Researcher: Which surface of the target does this antibody Fv cover?

Modeller: A face of beta strands and adjoining loops on Yaf9, the AF-9 homolog of Schizosaccharomyces pombe. All structures and outcomes here are computed predictions, and none is a measurement.

Researcher: The target sequence is: MAPNTRVSKCQISRPILVGNDAKPLTKEEKEKAPTDHTHTWRIFVEGVDGEDISKWVRKVVFKLHDTYNNPTRTIESPPFEVIETGWGEFDIMVRIFFAPEAHEKALTFYHHLKLHPYGPRMEEMKASGGLVESVQYEEIVFNEPFEYTYKLLSQNPIGDGHGLAVESEPDHPFSQQLEQDEADKLDFAIQEVKKTIEMYKQQVQSLQGQKSSTPVE

The starting Fv is: VH: QVQLVQSGAEVKKPGASVKVSCKASAATFTSFYMNWVRQAPGQGLEWIGVINPSWGSTWLDRKFKDRVTITVDKSTSTAYMELSSLRSEDTAVYYCARGVHTITVGSDYAFDIWGQGTLVTVSS VL: EIVLTQSPATLSLSPGERATLSCRASQSVEWTDYSYMNWFQQKPGQPPKLLIHEASNRATGVPSRFSGSGSGTDFTLTISSLEPEDFAVYFCQQYSDWPYTFGGGTKVEIK

Computed backbone of the complex, before any changes:
């Protein structure tokens, strides 16, 4: 295996969504669920605009409330999600693991499961029959990744640089203003990362050229 | 250097509330989870909860959930922890501490930077 | 909740001696190849200072006489040769699962 060293002064980013949706159980679903359960819900980690994150996510662990059977749920292939029924809101730990070759510590998110209409869009959720979404947009930043991860992400660019890699309409309108603020920060960060990656590509090419000629020391 | 600077000591009566602030260097405030930890005199450390400064979402230890509110003000790079219905056993030094980065892989470790601590004394 | 049990509670030693501190977790704090275990030093009137992260990695500026080892549920902090400034209380801490928890501490004091 080739030497696996960190790419200095390099940051690469990838967007993800972390969150849950929920709705009240239908009459048919109630017949199959435990008698005290009122909702079905889905906790997930997914890409934006259909991006396949399994290319760089090895597995996702969801730690549920202790009352669930086998509350530590490990999902090793897409879709990275857990679907359950329940009655209460609780905090879920979401931990995202990378390939062993990445040599990176897992990334951890904490998510408060929402079952009931809430926030600025409470009335819209009530009007939809109690359909609830609580989803965060996150831009994962790989800081000075090892060459393995650098090559992997470079071979799988987002938006191919020609399409609209802009935020699509969010699934949870209550956070549109917050998401726009974060999107503005991310646009700036993305441009700075692109500049840095281009600089490092030129440095790597220059160093590779020096290795094929007499080194200057 | 990143620094966390906390508000000054407080003396409170039982039943009151206290709000402790923790101001961070502006450059890094939204990039990491902010934790709150306390230490009663002569006792060990007790984790209270955490906030994601970007989204304002919080996660609290069950034993504090109904008495603690953790918030942020992004414009001043300041986190707040408010503890209500104070009791004498809440007398402690309260710390803020930088947690894991919210979105960064590969460059950090958790709980490396702590505020200087805020002594809260609850006495009748 | 993951309980961390530190031993001994007090360790009375002289400068130059080796200190060995133990921390045992009630559940594994390890995921894949990473232990979510920190060690802190705390002196009176000061906040905790991070010494070791991920069970074995020294934090920036920490002298090489400090080393951490262990995995899963059993962890050790070693100070190879005590200096006068090393007499303090040491805490282990897990951040593998909520609530995050700390050990009760080991006081290293002058014999």
């Amino acid at each position: 295996m080739a030497p696996n060293t960190r790419v200095s002064k390099c940051q690469i980013s990838r967007p993800i969504l972390v969150g849950n949706d929920a709705k009240p159980l239908t009459k048919e679903e109630k017949e199959k669920a435990p008698t005290d359960h009122t909702h079905t819900w889905r906790i997930f980690v997914e890409g934006v605009d259909g991006e396949d994150i399994s290319k760089w996510v090895r597995k996702v662990v969801f730690k549920l409330h202790d009352t669930y059977n086998n509350p530590t749920r490990t999902i090793e292939s897409p879709p990275f999600e857990v679907i359950e029924t329940g009655w209460g809101e609780f905090d879920i730990m979401v931990r995202i693991f990378f390939a062993p070759e990445a040599h990176e510590k897992a990334l951890t998110f904490y998510h408060h499961l929402k079952l009931h209409p809430y926030g600025p869009r409470m009335e819209e959720m009530k009007a939809s029959g109690g359909l609830v979404e609580s989803v965060q947009y996150e831009e994962i930043v790989f800081n000075e990744p090892f060459e393995y991860t650098y090559k992997l992400l470079s071979q799988n660019p987002i938006g191919d640089g020609h399409g609209l890699a802009v935020e699509s309409e969010p699934d949870h309108p209550f956070s549109q203003q917050l998401e726009q603020d974060e999107a503005d920060k991310l646009d700036f960060a993305i441009q700075e990362v692109k500049k840095t990656i281009e600089m490092y590509k030129q440095q790597v090419q220059s160093l590779q050229g020096q290795k094929s000629s007499t080194p200057v020391e | 250097q990143v620094q966390l600077v906390q508000s000054g000591a407080e003396v409170k009566k039982p039943g009151a509330s206290v709000k402790v602030s923790c101001k961070a260097s502006a450059a890094t405030f939204t990039s990491f989870y902010m934790n709150w930890v306390r230490q009663a005199p002569g006792q060990g450390l007790e984790w209270i909860g955490v906030i994601n400064p970007s989204w304002g979402s919080t996660w609290l230890d069950r034993k504090f959930k109904d008495r603690v509110t953790i918030t942020v003000d992004k414009s001043t790079s300041t986190a707040y922890m408010e503890l209500s219905s104070l009791r004498s056993e809440d007398t402690a030094v309260y710390y803020c501490a930088r947690g894991v980065h919210t979105i960064t892989v590969g460059s950090d470790y958790a709980f490396d930077i702590w505020g200087q601590g805020t002594l809260v004394t609850v006495s009748s | 909740e993951i309980v961390l049990t530190q031993s001994p509670a007090t360790l009375s030693l002289s400068p130059g001696e080796r200190a060995t501190l133990s921390c045992r977790a009630s559940q594994s704090v390890e995921w894949t190849d990473y232990s979510y275990m920190n060690w802190f030093q705390q002196k009176p009137g000061q906040p905790p200072k991070l010494l070791i992260h991920e069970a074995s990695n020294r934090a920036t500026g920490v002298p090489s006489r400090f080393s951490g080892s262990g995995s899963g549920t059993d962890f050790t902090l070693t100070i190879s040769s005590l200096e006068p400034e090393d007499f303090a209380v040491y805490f282990c801490q897990q951040y593998s699962d909520w609530p995050y928890t700390f050990g009760g501490g080991t006081k290293v004091e002058i014999k």

Numbering runs sequentially along each chain, without an antibody scheme. What does heavy p.His101Phe + p.Asp108Trp do?

Modeller: It scores above the start and becomes the incumbent, the design that further substitutions build on. In CDR-H3, heavy Asp108 only grazes target Lys105. With the pose shifted, Trp108 hydrogen-bonds to that lysine through its backbone and rests against it and target Phe174. Heavy 101 just brushes target Leu107 either way. The indole's broad surface plausibly helps, but neither substitution is tested alone.

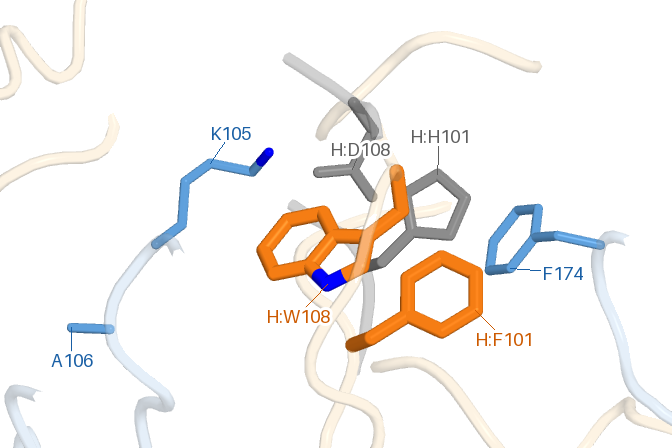
Heavy p.His101Phe + p.Asp108Trp with target Lys105, Ala106 and Phe174, showing old side chains in gray, new ones in orange and target residues in blue. Throughout, dashed lines are the polar contacts of just the one model drawn; the description keeps to bonds found in a majority of the models.

Researcher: What about light p.Trp31Ile, in CDR-L1?

Modeller: Predicted affinity is about unchanged, so the incumbent stays. Light Trp31 lies against target Val61 and Phe97, whereas isoleucine, in an adjusted pose, meets Arg95 and Phe97. A smaller hydrophobic side chain seems adequate here.

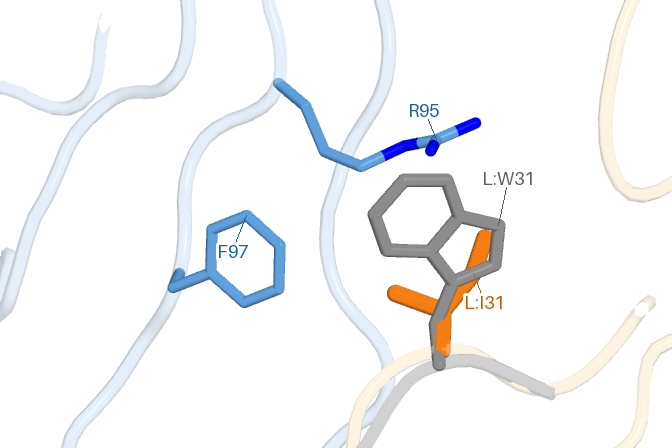
Light p.Trp31Ile with target Arg95 and Phe97.

Researcher: And heavy p.Ala27Tyr + light p.Trp31Tyr?

Modeller: That design is far less likely to bind, by the model. In the incumbent, heavy Ala27 in CDR-H1 skims target Glu182, and light Trp31 covers target Val61 and Phe97. The variant cannot be placed reliably, so there are no trustworthy new contacts to explain the drop.

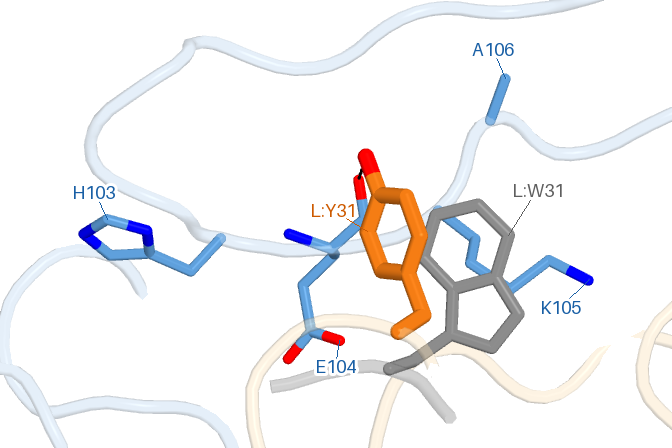
Light p.Trp31Tyr with target His103, Glu104, Lys105 and Ala106.

Researcher: How does heavy p.Ala27Tyr fare alone?

Modeller: It scores below the incumbent. Tyrosine gives up alanine's faint touch on target Glu182 and finds no lasting partner. The pose moves, parting heavy Trp108 from target Phe174 and light Tyr34 from target Glu104. The loss is smaller than the pair's, suggesting that light Tyr31 adds harm, at least in that combination.

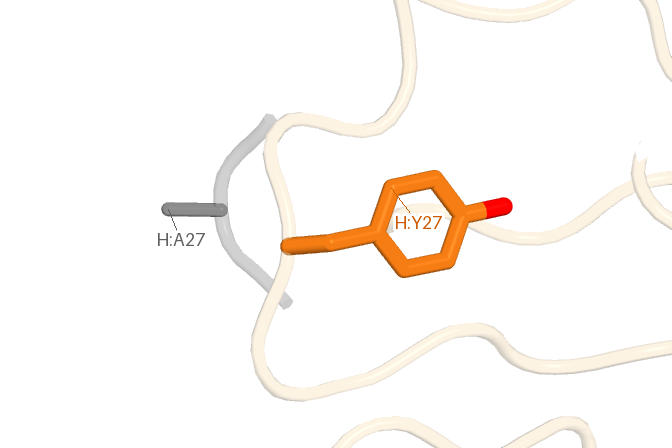
Heavy p.Ala27Tyr, with no target residue near enough to draw.

Researcher: What happens with heavy p.Trp55Arg, in CDR-H2?

Modeller: It scores about level with the incumbent and is not kept. Tryptophan leans on target Glu138 and hydrogen-bonds to it. Arginine forms salt bridges with target Glu138 and Glu217, contacts Gln136 and bonds to the Tyr137 backbone. Charge suits this acidic patch, but desolvation and packing lost elsewhere, including light Trp31 against target Phe97, may cancel the benefit.

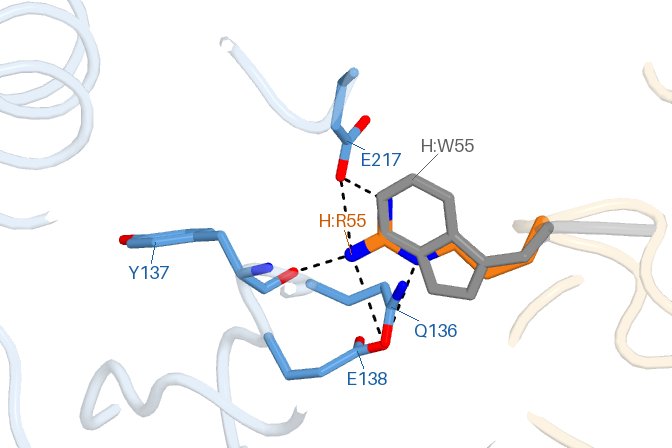
Heavy p.Trp55Arg with target Gln136, Tyr137, Glu138 and Glu217.

Researcher: And heavy p.Thr104Tyr + p.Val105Tyr, in CDR-H3?

Modeller: Predicted affinity falls steeply. In the incumbent, heavy Thr104 makes only glancing contacts, but heavy Val105 nestles among target Phe98, Glu104, Leu107 and Phe142, pairing its backbone with those of Val141 and Asn143. The variant has no dependable pose. The rings may be too bulky for this pairing, though their effects cannot be separated.

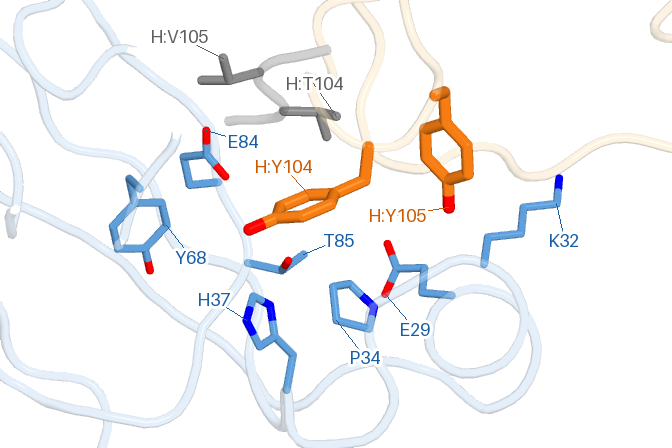
Heavy p.Thr104Tyr + p.Val105Tyr with target residues including Glu29, Lys32, His37 and Tyr68.

Researcher: What does heavy p.Trp55His give?

Modeller: It is predicted to stabilize the complex, and this design becomes the incumbent. Histidine keeps the hydrogen bond to target Glu138 while its packing moves from that residue to Gln136. Light Trp31 gains target Met93, although heavy Trp108 loses target Phe174. A compact polar ring may fit this spot better than either tryptophan or the long, flexible arginine.

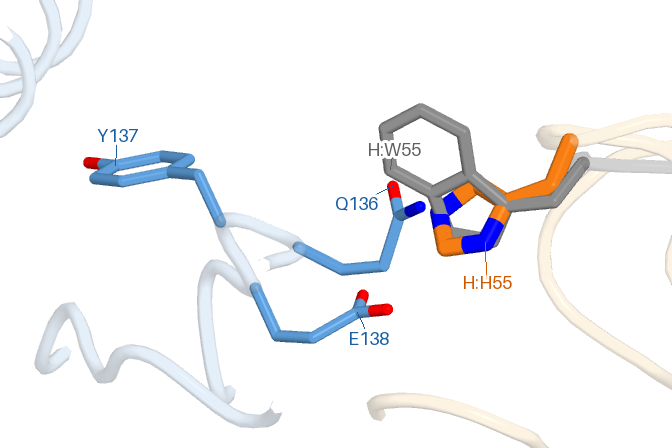
Heavy p.Trp55His with target Gln136, Tyr137 and Glu138.

Researcher: How about heavy p.Phe101Trp + p.Ser107Tyr?

Modeller: The pair scores below the incumbent. Heavy Phe101 and Ser107 only brush target Leu107 and Arg6, respectively. The new tryptophan lies along target His172, Pro173 and Phe174, while the tyrosine contacts Arg6 and hydrogen-bonds to the target backbone at Phe174, Gln177 and Leu178. These richer contacts do not explain the decline.

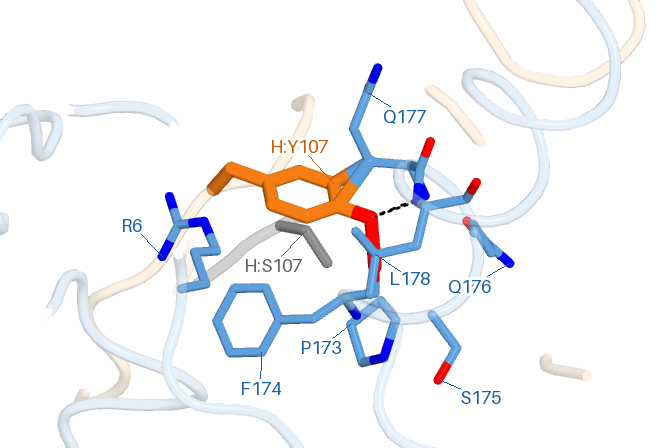
Heavy p.Ser107Tyr with target Arg6 and Pro173 through Leu178.

Researcher: What of heavy p.Phe32Leu + p.Trp59Asn + p.Val105Ile?

Modeller: By the model, binding is much less likely, and no reliable placement emerges. In the incumbent, heavy Phe32 has no stable partner, heavy Trp59 hydrogen-bonds to target Asp91 and covers Asp91, Tyr110 and His112, and heavy Val105 fills its largely hydrophobic niche. Losing the indole or crowding that niche could each be responsible.

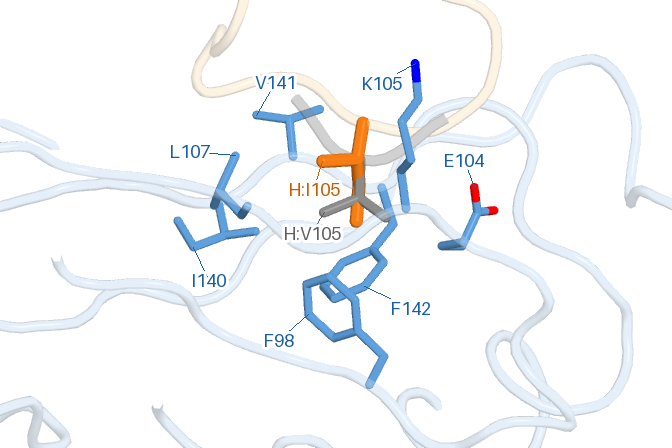
Heavy p.Val105Ile with target residues including Phe98, Glu104, Leu107 and Phe142.

Researcher: And heavy p.Phe32Ser + heavy p.Ile103Tyr + light p.Ser96Glu?

Modeller: Predicted affinity holds roughly steady, leaving the incumbent in place. Heavy 32 remains unengaged. Heavy Tyr103 retains isoleucine's backbone bond to target Val141 and extends its packing from Glu138 to Phe109 and Ile140. In CDR-L3, light Glu96 keeps the backbone bond to target Arg95 and adds salt bridges with Lys63 and Arg95. Lost CDR-L1 packing against target Met93 and Phe97 may offset these gains.

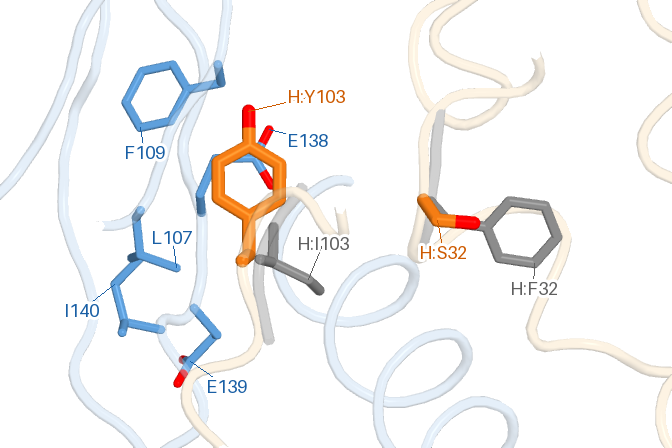
Heavy p.Phe32Ser + p.Ile103Tyr with target Leu107, Phe109 and Glu138 through Ile140.

Researcher: What does heavy p.Ala26Gly + p.Phe32Tyr + p.Val100Glu do?

Modeller: Predicted affinity rises, and all three substitutions pass into the incumbent. Heavy Val100 has no persistent contact, whereas glutamate hydrogen-bonds to target Thr108. Heavy 26 and 32 lack steady partners before and after. The pose shifts, bringing heavy Thr28 against target Phe174 and separating light Tyr34 from target Glu104. The new hydrogen bond may help, but so may a reshaped CDR-H1.

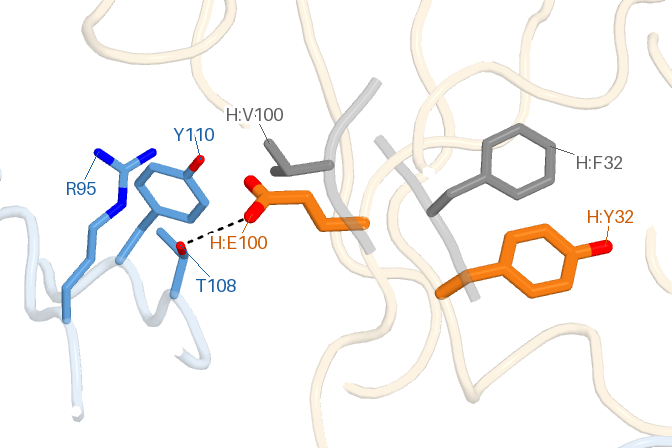
Heavy p.Phe32Tyr + p.Val100Glu with target Arg95, Thr108 and Tyr110.

Researcher: How does heavy p.Thr102Ile + light p.Tyr36Asp compare?

Modeller: It probably scores below the incumbent and is set aside. Heavy Ile102 turns threonine's faint contact with target Phe109 into real packing, but light Asp36 scarcely reaches target Arg95, which the tyrosine lies against. Heavy Glu100 also loses its bond to target Thr108. Aspartate may be too short to replace the ring despite its complementary charge, though it is not tested alone.

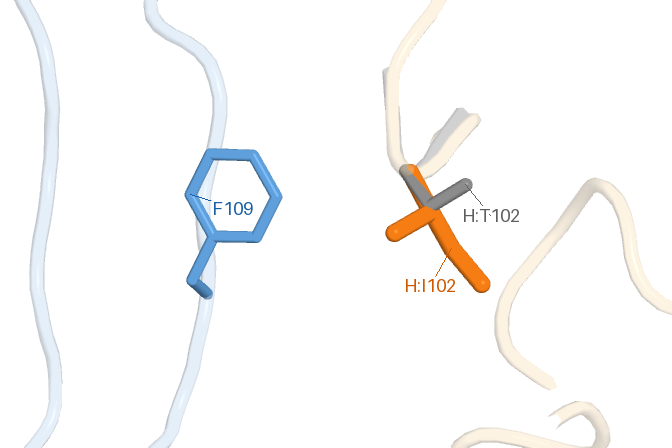
Heavy p.Thr102Ile with target Phe109.

Researcher: And heavy p.Tyr33Phe + p.Thr58Ser?

Modeller: Together they are predicted to destabilize the complex. Heavy Phe33 still rests on target Tyr110 but lacks the hydroxyl that bonds to the target Thr108 backbone. Heavy 58 goes from grazing target His112 to bonding with it through its own backbone. The missing hydroxyl is a plausible cause, although the second substitution and a shifted pose leave this open.

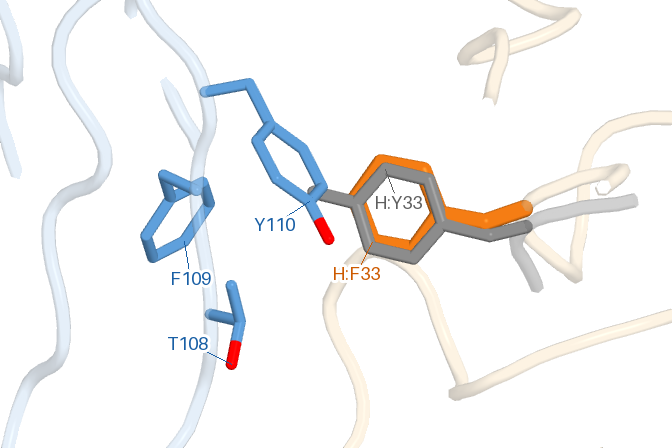
Heavy p.Tyr33Phe with target Thr108, Phe109 and Tyr110.

Researcher: What about heavy p.Ile103Met?

Modeller: Predicted affinity falls relative to the incumbent. Methionine preserves the backbone bond to target Val141 and the packing against Phe109 and Glu138, and also reaches Glu139 and Ile140. However, the pose moves, breaking hydrogen bonds from heavy Glu100 to target Thr108 and from light Thr32 to target Lys59. Its flexibility may support the loop less well than branched isoleucine or a tyrosine ring.

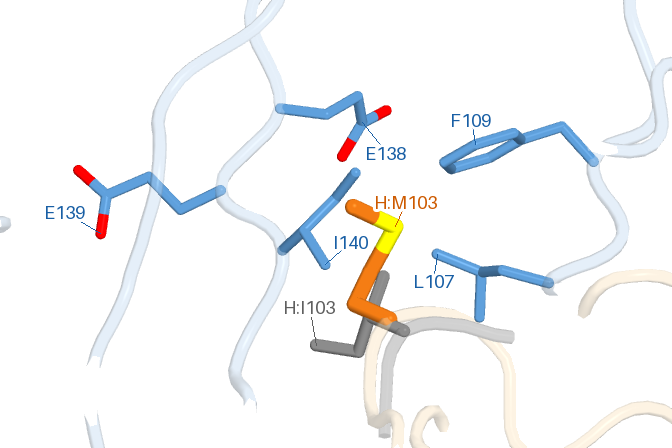
Heavy p.Ile103Met with target Leu107, Phe109 and Glu138 through Ile140.

Researcher: Which design ranks highest overall?

Modeller: The one carrying heavy p.Ala26Gly + p.Phe32Tyr + p.Trp55His + p.Val100Glu + p.His101Phe + p.Asp108Trp, with the light chain unchanged. It scores far above the start, and its interface is confidently predicted.

Its sequence is: VH: QVQLVQSGAEVKKPGASVKVSCKASGATFTSYYMNWVRQAPGQGLEWIGVINPSHGSTWLDRKFKDRVTITVDKSTSTAYMELSSLRSEDTAVYYCARGEFTITVGSWYAFDIWGQGTLVTVSS VL: EIVLTQSPATLSLSPGERATLSCRASQSVEWTDYSYMNWFQQKPGQPPKLLIHEASNRATGVPSRFSGSGSGTDFTLTISSLEPEDFAVYFCQQYSDWPYTFGGGTKVEIK

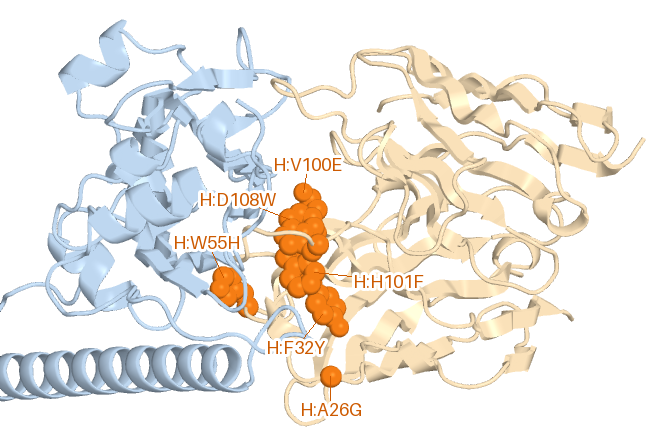
The whole final complex, with the target pale blue, the binder pale orange and side chains that differ from the start as orange spheres.

Researcher: So what does this target want from a binder?

Modeller: The predictions favor a CDR-H3 whose backbone pairs with target Val141 and Asn143, with branched isoleucine at heavy 103 and compact valine at heavy 105. Around it, they favor aromatics at heavy 101 and 108, against target Phe174 and Lys105, and hydrogen bonds from heavy Tyr33 and Glu100 to target Thr108, though that evidence comes from combined substitutions. Histidine at heavy 55, facing target Glu138, is the only gain shown in isolation.

The best design also keeps heavy Trp59 against target Asp91, light Trp98 against target Met93 and Tyr110, and a hydrophobic residue at light 31. Acidic light Glu54 and Asp97 pair with target Lys105 and Lys63.

The predictions disfavor tyrosine at heavy 27, methionine at heavy 103 and paired tyrosines at heavy 104 and 105. They also caution against adding bulk merely to gain contacts, since more contacts need not raise predicted affinity.